# Editing a minibinder against PTS fructose transporter subunit IIA

Our target is the bacterial PTS fructose transporter subunit IIA.

Target sequence: MSNILAPENISLNETAASQADVFQLIAEKAGELGITADTGAVVTGLAEREKQGTTGLMDGIAIPHAKSASITDAALVVVRLRESVEWESLDGNPISMAISLLIPEGEAGTTHLKLLSQVARTLIKPAVRAQLLAAETPEAVVEILGQHVVTA

Starting binder sequence: DIEEEYARIIRLIVGRAEAFYREFVELVKEGEAGYEQLRNIARLFAMLMHDFLEWASKVASPEEYERVKRKLERILDKMFEMAEAKKNQ

A model of the two together, with the target as the first chain:
Amino acid sequence: MSNILAPENISLNETAASQADVFQLIAEKAGELGITADTGAVVTGLAEREKQGTTGLMDGIAIPHAKSASITDAALVVVRLRESVEWESLDGNPISMAISLLIPEGEAGTTHLKLLSQVARTLIKPAVRAQLLAAETPEAVVEILGQHVVTA
Amino acid sequence: DIEEEYARIIRLIVGRAEAFYREFVELVKEGEAGYEQLRNIARLFAMLMHDFLEWASKVASPEEYERVKRKLERILDKMFEMAEAKKNQ
């Protein structure tokens, strides 16, 4: 199993004009990591989950997530943007950081449940949200998130 | 054994929801979070509930599903109640 969360999963300082562009960036990273051969299916999965209700949270952070048959290994893919994009959110702010959970479809689901709940609990704390937004390296992001996320 | 696996999954859902609630309570006790922040964290829990209940629907009987749903709704109600109390303080 490849790393669920590693510096290679994280892209800081990206450019996007829309939520759809962010989904594309996430899917392209997943392709680069070798966890999907069908980036279009990943984009579709992210968009379909988003239709069920926004994943935009607080302080410019979103947690878009998808289950897809095209995903071979569970992963967290993180994209942070130079400028925020429009995205419905719980506090009304646009989104500048996406912490995305990508899960193989058809799994009994304990990985999905554990990862989603771990990320959500991490984001309860305002100090943690601020640290993620200010992090200057992928390694710092891994350190901040890794306290609560299961690694392979 | 599939029945043991399903029971473990249901316990995990409830346990994760309760852990989230305990961390929310700790944040409230720290005293720095205001009404808006606490309300938004309750809404984050509601988003998590959506995914938890979708998953529970795949493994729980209709009766178990309703019990889990009601339990999660009670947690959410408590969270909103605690947030509202901050508004009135």
């Amino acid at each position: 199993m490849s790393n669920i969360l590693a510096p290679e999963n994280i892209s800081l300082n990206e450019t996007a004009a829309s939520q759809a562009d962010v989904f594309q960036l996430i899917a392209e990273k997943a392709g680069e990591l070798g966890i999907t051969a069908d980036t279009g299916a990943v984009v579709t999965g992210l968009a379909e989950r988003e239709k069920q209700g926004t994943t935009g949270l607080m302080d410019g952070i979103a947690i878009p997530h998808a289950k897809s048959a095209s995903i071979t290994d569970a992963a967290l893919v993180v994209v942070r943007l130079r400028e925020s994009v429009e995205w419905e959110s719980l506090d009304g702010n646009p989104i500048s950081m996406a912490i995305s959970l990508l899960i193989p479809e058809g799994e009994a689901g304990t990985t999905h449940l554990k990862l989603l709940s771990q990320v959500a609990r991490t984001l309860i704390k305002p100090a943690v949200r601020a640290q993620l937004l200010a992090a200057e390296t992928p390694e710092a992001v891994v350190e901040i998130l890794g306290q609560h996320v299961v690694t392979a | 054994d599939i029945e043991e696996e399903y029971a473990r999954i249901i316990r995990l859902i409830v346990g994760r929801a309760e852990a989230f609630y305990r961390e929310f309570v700790e944040l409230v006790k720290e005293g720095e979070a205001g009404y808006e922040q606490l309300r938004n964290i309750a809404r984050l829990f509601a988003m998590l509930m959506h995914d938890f209940l979708e998953w529970a629907s795949k493994v729980a009987s209709p009766e178990e599903y309703e019990r889990v749903k009601r339990k999660l709704e009670r947690i959410l109600d408590k969270m909103f109640e605690m947030a509202e109390a901050k508004k009135n303080q």

Every structure here is a computed model, and every binding outcome is predicted rather than measured.

## Round 1: F24R/N40M

Let's talk about F24R/N40M. On the binder's first helix, Phe24 grazes target Ile124; on its second, Asn40 rests against target Met58, Leu90 and Asp91. The pair is predicted to hurt binding badly.

Arg24 finds no steady partner, Met40 trades Asp91 for Ile124, and the binder shifts on the target. We can't divide the blame between the edits, and the starting design remains our baseline.

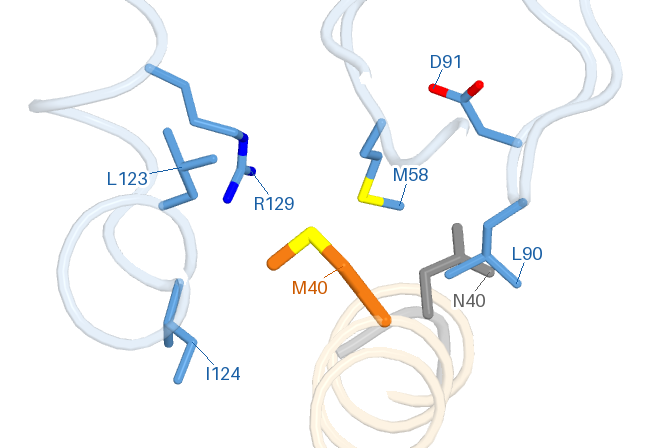
N40M near target Met58, Leu90, Asp91 and Ile124, with the old side chain gray, the new one orange and target residues blue. In every panel, a dashed line is a polar contact in that particular model; the text counts only contacts that most of the models share.

## Round 2: D51T/F52T

On helix 2, binder Asp51 forms a salt bridge with target Arg49 and a hydrogen bond with His65, while its neighbor Phe52 lies against target Leu113 and Ser117. Making both threonine seems, in the prediction, to hurt binding severely.

The model can no longer place the binder reliably. Losing a charge and an aromatic ring together plausibly removes an anchor.

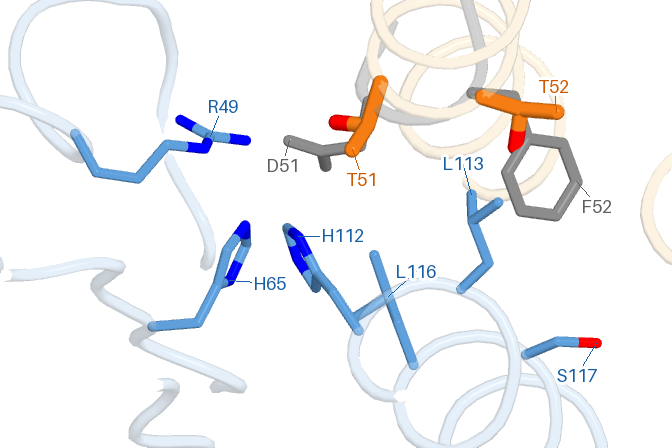
D51T/F52T with target Arg49, His65, Leu113 and Ser117.

## Round 3: L44G

Binder Leu44, also on helix 2, sits against target Leu57 and Ala120. The L44G form is predicted to perform far worse than the baseline.

Again, no reliable pose emerges. Glycine probably leaves a hydrophobic gap, and it may loosen the helix too.

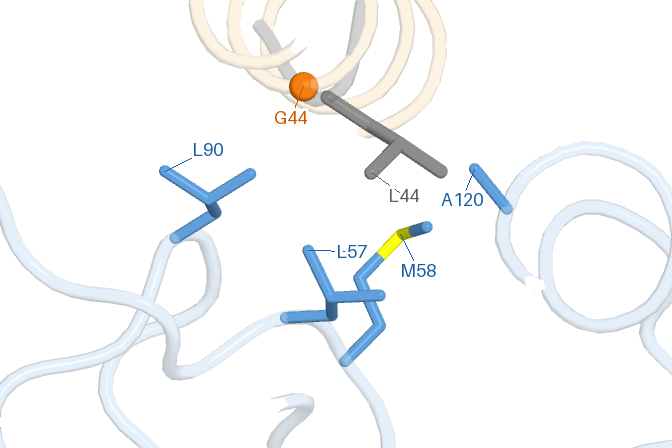
L44G with target Leu57, Met58, Leu90 and Ala120.

## Round 4: F24I

We return to binder Phe24 and its glancing contact with target Ile124. With F24I, we would expect binding to be compromised.

Ile24 makes no lasting contact, binder Ile41 loses target Met58, and binder Leu48 loses target Ser117. Perhaps the ring helps indirectly, by holding the binder's helices in position.

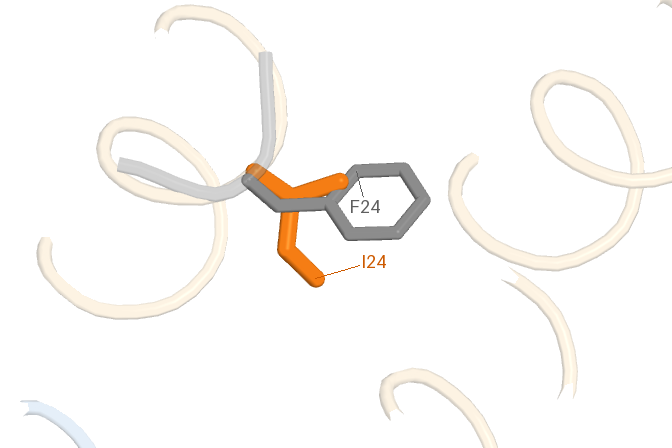
F24I, with no target residue near enough to draw.

## Round 5: E23D

Binder Glu23, on helix 1, lies along target Arg121 and forms a salt bridge with it. The short version for E23D: better predicted binding.

Asp23 keeps the bridge, and binder Leu27 now reaches target Ile124, although binder Leu48 loses target Ser117. The shorter acid may let this end of the helix settle closer. We carry E23D forward.

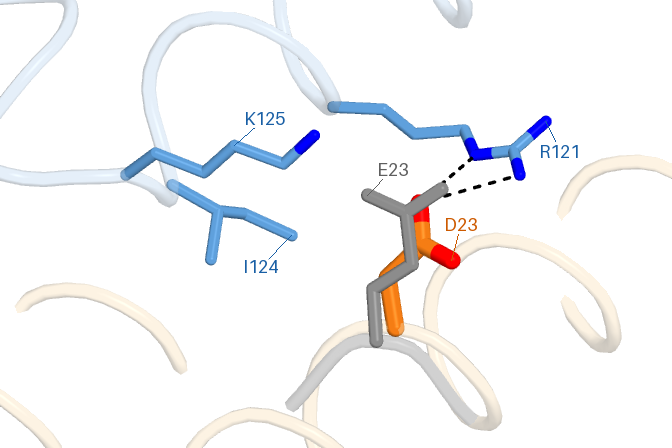
E23D with target Arg121, Ile124 and Lys125.

## Round 6: A33L/D51E

Ala33, in a binder loop, has no steady target contact; binder Asp51 engages target Arg49, His65 and Leu116. Carrying A33L/D51E, the modelled complex appears more stable than the baseline.

Leu33 just brushes target Pro126, and Glu51 keeps the same partners, while a few other helix 2 contacts drop away. The contacts don't explain the gain, and neither edit can claim it alone. Both join the baseline.

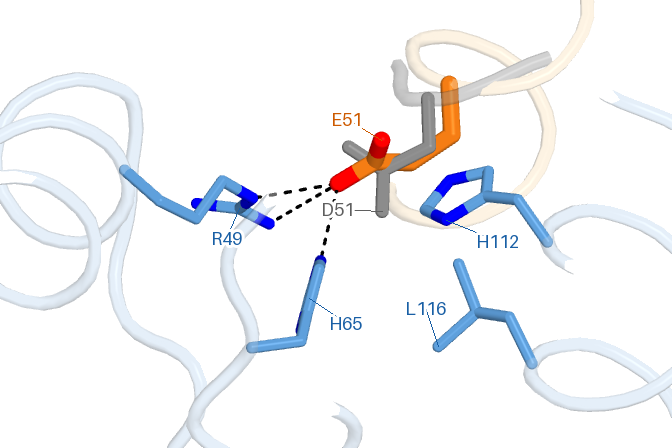
D51E with target Arg49, His65, His112 and Leu116.

## Round 7: R43M

Let's turn to R43M. On helix 2, binder Arg43 leans on target Leu90 and hydrogen-bonds to its backbone. The edit is predicted to hurt binding a great deal.

Met43 still touches Leu90, but its side chain cannot donate a hydrogen bond, which is the likely cost. Contacts along helix 1 also rearrange.

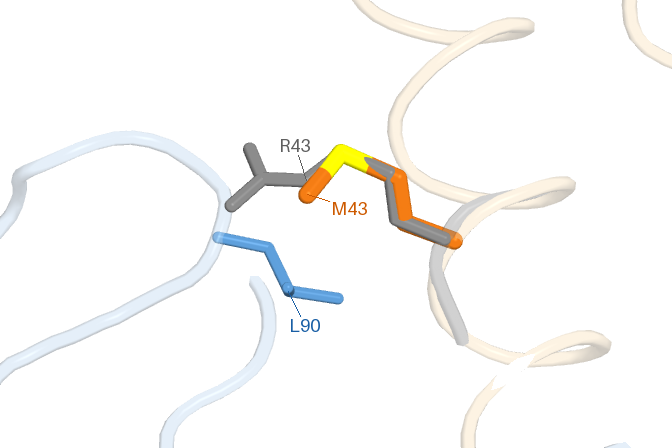
R43M beside target Leu90.

## Round 8: L44M/W55Q

Binder Leu44 meets target Leu57 and Ala120; farther along helix 2, Trp55 covers target Ala108, Gly109, His112 and Leu113. Our comment on L44M/W55Q: it seems not to matter for predicted binding.

Met44 keeps leucine's partners and adds target Leu123 and Ile124, while Gln55 retains only Gly109 and Leu113. A gain might offset a loss, or both edits might be neutral. We keep neither.

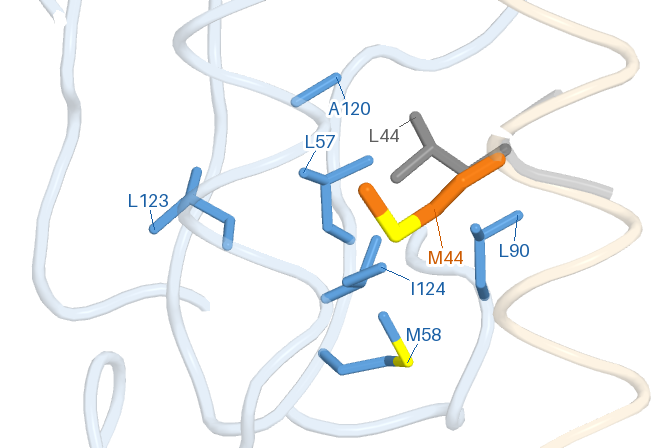
L44M with target Leu57, Ala120, Leu123 and Ile124.

## Round 9: L44H/M47Q

Now binder Leu44, against target Leu57 and Ala120, changes together with Met47, which skims target Arg49, Thr54 and Ile63. The L44H/M47Q form is computed to perform far below the baseline.

We have no trustworthy pose to inspect. Polar side chains probably suit this greasy patch poorly, though either edit could be responsible.

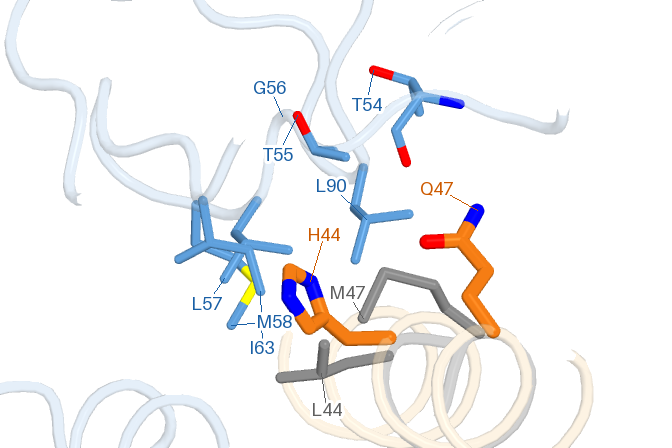
L44H/M47Q laid onto the earlier design's pose, with target Thr54, Leu57, Met58 and Ile63.

## Round 10: R16K

Binder Arg16, on helix 1, touches target Lys114 and Ser117 and sits near the like charge of target Arg121. If we made R16K, predicted binding would be essentially untouched.

Lys16 keeps both contacts and avoids the close approach to Arg121, with no evident benefit. Either long, basic side chain seems to serve, and Arg16 stays.

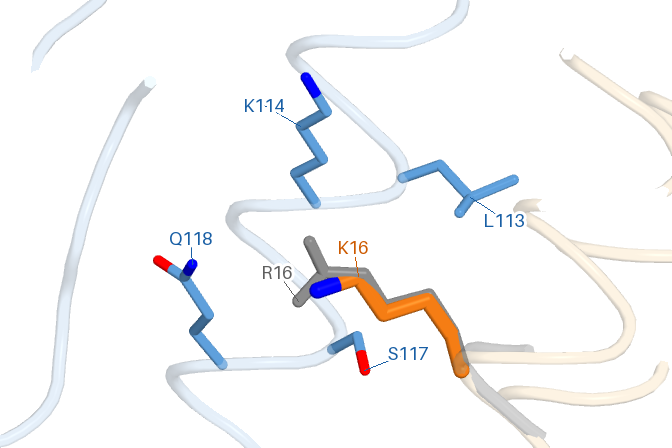
R16K with target Leu113, Lys114, Ser117 and Gln118.

## Round 11: N40E

In the baseline, binder Asn40 nestles against target Met58 and Leu90. The short version for N40E: much worse predicted binding.

Glu40 keeps those contacts but brings its negative charge up against target Asp91. Repulsion is the likely culprit, and helix 1 contacts shift as well.

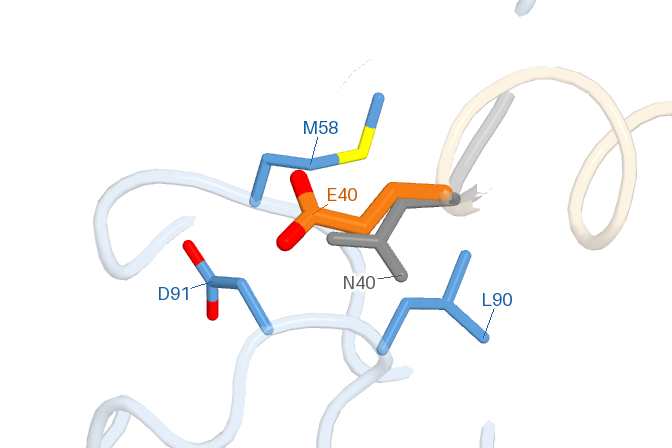
N40E with target Met58, Leu90 and Asp91.

## Round 12: A19S

Binder Ala19, on helix 1, touches target Arg121. With A19S, the modelled complex appears about as stable as the baseline.

Ser19 makes the same contact, so the added hydroxyl apparently contributes little. We stay with alanine.

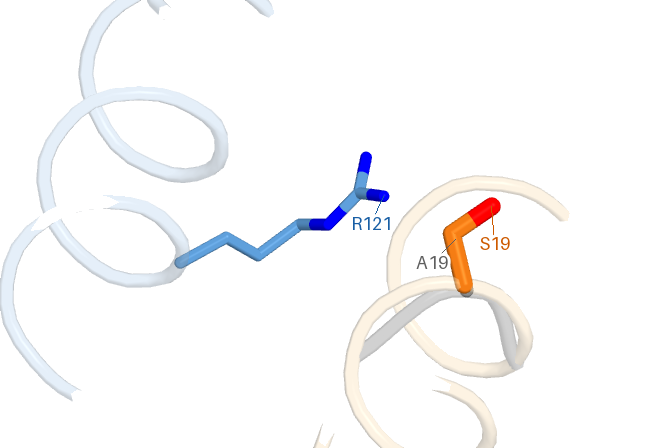
A19S beside target Arg121.

## Round 13: R43Y

Let's consider R43Y, back where binder Arg43 touches target Leu90 and bonds to its backbone. Predicted binding suffers heavily.

Like methionine, tyrosine preserves the packing but loses the hydrogen bond. Its hydroxyl could donate one, but the rigid ring presumably can't aim it there.

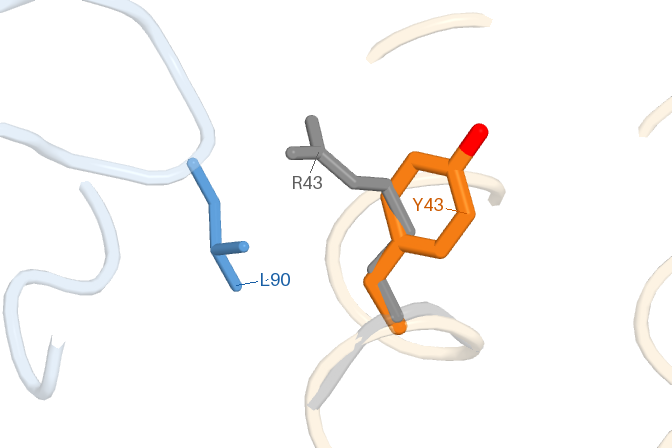
R43Y beside target Leu90.

## Round 14: F20I

Binder Phe20, on helix 1, spreads across target Ala120, Arg121 and Ile124. Our note on F20I: it seems to hurt binding in the model.

Ile20 holds only Arg121. Hydrophobicity alone looks insufficient, since the shorter, branched side chain doesn't span the patch.

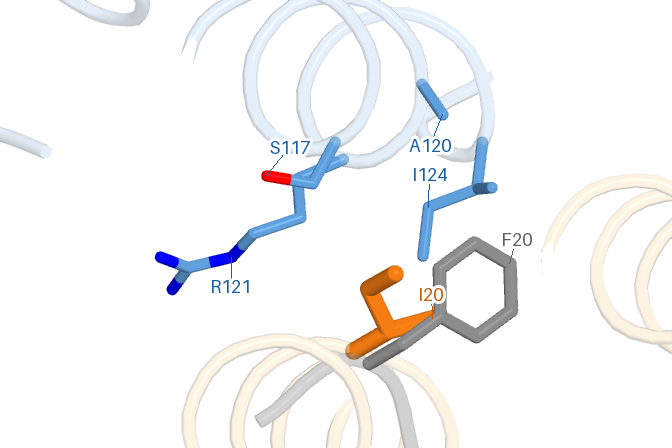
F20I with target Ser117, Ala120, Arg121 and Ile124.

## Round 15: F20S

This time serine replaces binder Phe20 over target Ala120, Arg121 and Ile124. The F20S form is predicted to perform worse than the baseline.

Ser20 scarcely reaches Arg121. Binder Asp23 and Phe45 pick up contacts on this patch, but apparently not enough to replace the ring.

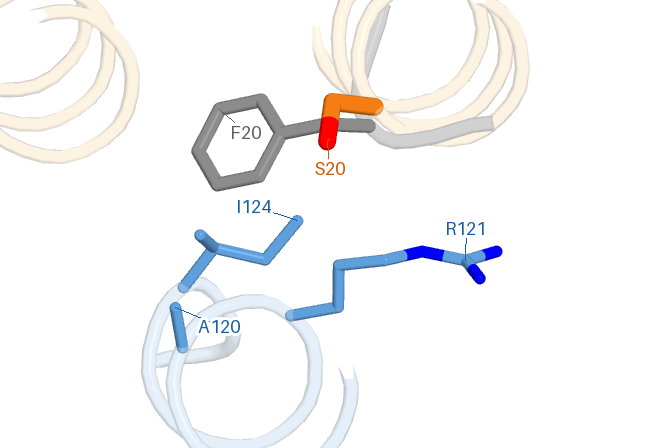
F20S with target Ala120, Arg121 and Ile124.

## Round 16: I13N

Binder Ile13, on helix 1, rests on target Leu113. If we make I13N, binding is expected to improve.

Asn13 still touches Leu113. Binder Leu12 loses its contacts, while binder Ile9 gains target Thr110, binder Met47 regains target Ile63, and binder Asn40 hydrogen-bonds to the backbone of target Leu90. Similar helix 1 changes accompanied losing edits, so the gains on helix 2 are the more plausible explanation. I13N enters the baseline.

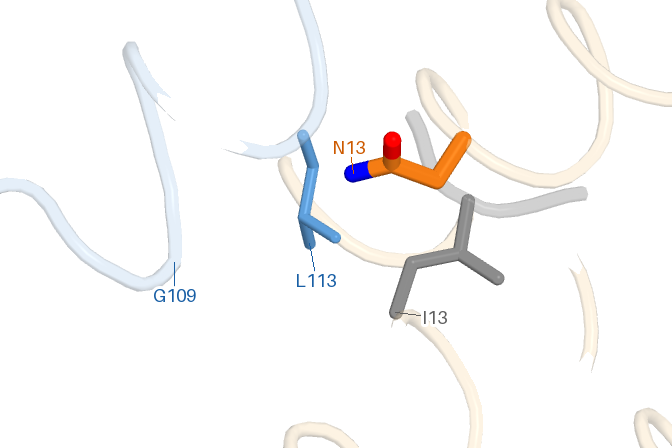
I13N with target Gly109 and Leu113.

## Round 17: F20Y

Binder Phe20 still covers target Ala120, Arg121 and Ile124. The short version for F20Y: likely no change in predicted binding.

Tyr20 keeps all of these partners, supporting the idea that the ring is what matters. We retain Phe20.

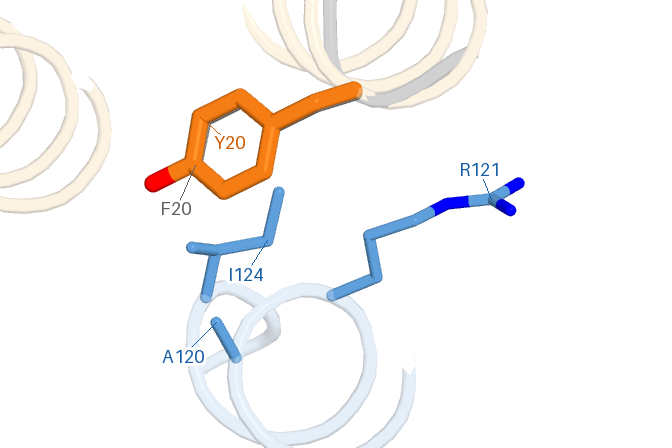
F20Y with target Ala120, Arg121 and Ile124.

## The resulting design and what the target wants

Our best design carries I13N/E23D/A33L/D51E. It is predicted to bind far better than the start, with a confidently modelled interface.

Final binder sequence: DIEEEYARIIRLNVGRAEAFYRDFVELVKEGELGYEQLRNIARLFAMLMHEFLEWASKVASPEEYERVKRKLERILDKMFEMAEAKKNQ

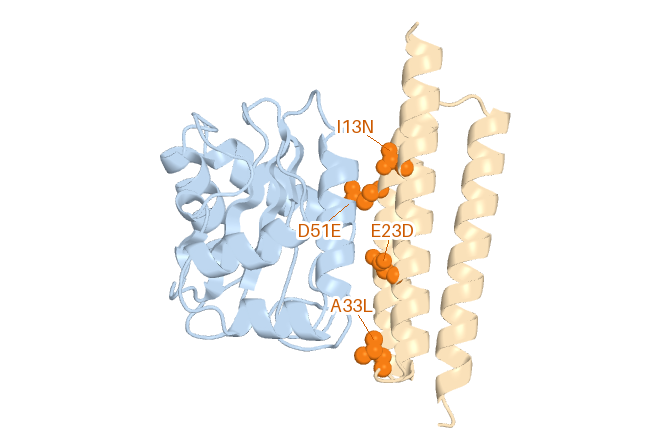
The whole final complex, with the target pale blue, the binder pale orange and side chains that differ from the start as orange spheres.

On binder helix 2, the predictions favor a hydrophobic center with polar anchors on either side. Position 44 wants leucine, or possibly methionine, against target Leu57 and Ala120, with binder Met47, Leu48 and Phe52 extending that surface. Position 43 wants arginine to reach the backbone of target Leu90, and neutral asparagine suits position 40. An acid at 51 pairs with target Arg49 and His65, though we never change it alone.

On helix 1, they favor an aromatic ring at 20, aspartate at 23 facing target Arg121, phenylalanine at 24, and asparagine over isoleucine at 13. Positions 16 and 19 tolerate conservative edits.

They warn against glycine at 44, an acid at 40 beside target Asp91, and losing either the hydrogen bond at 43 or the ring at 20. Paired polar replacements at 44 and 47, or threonines at 51 and 52, are also strongly disfavored.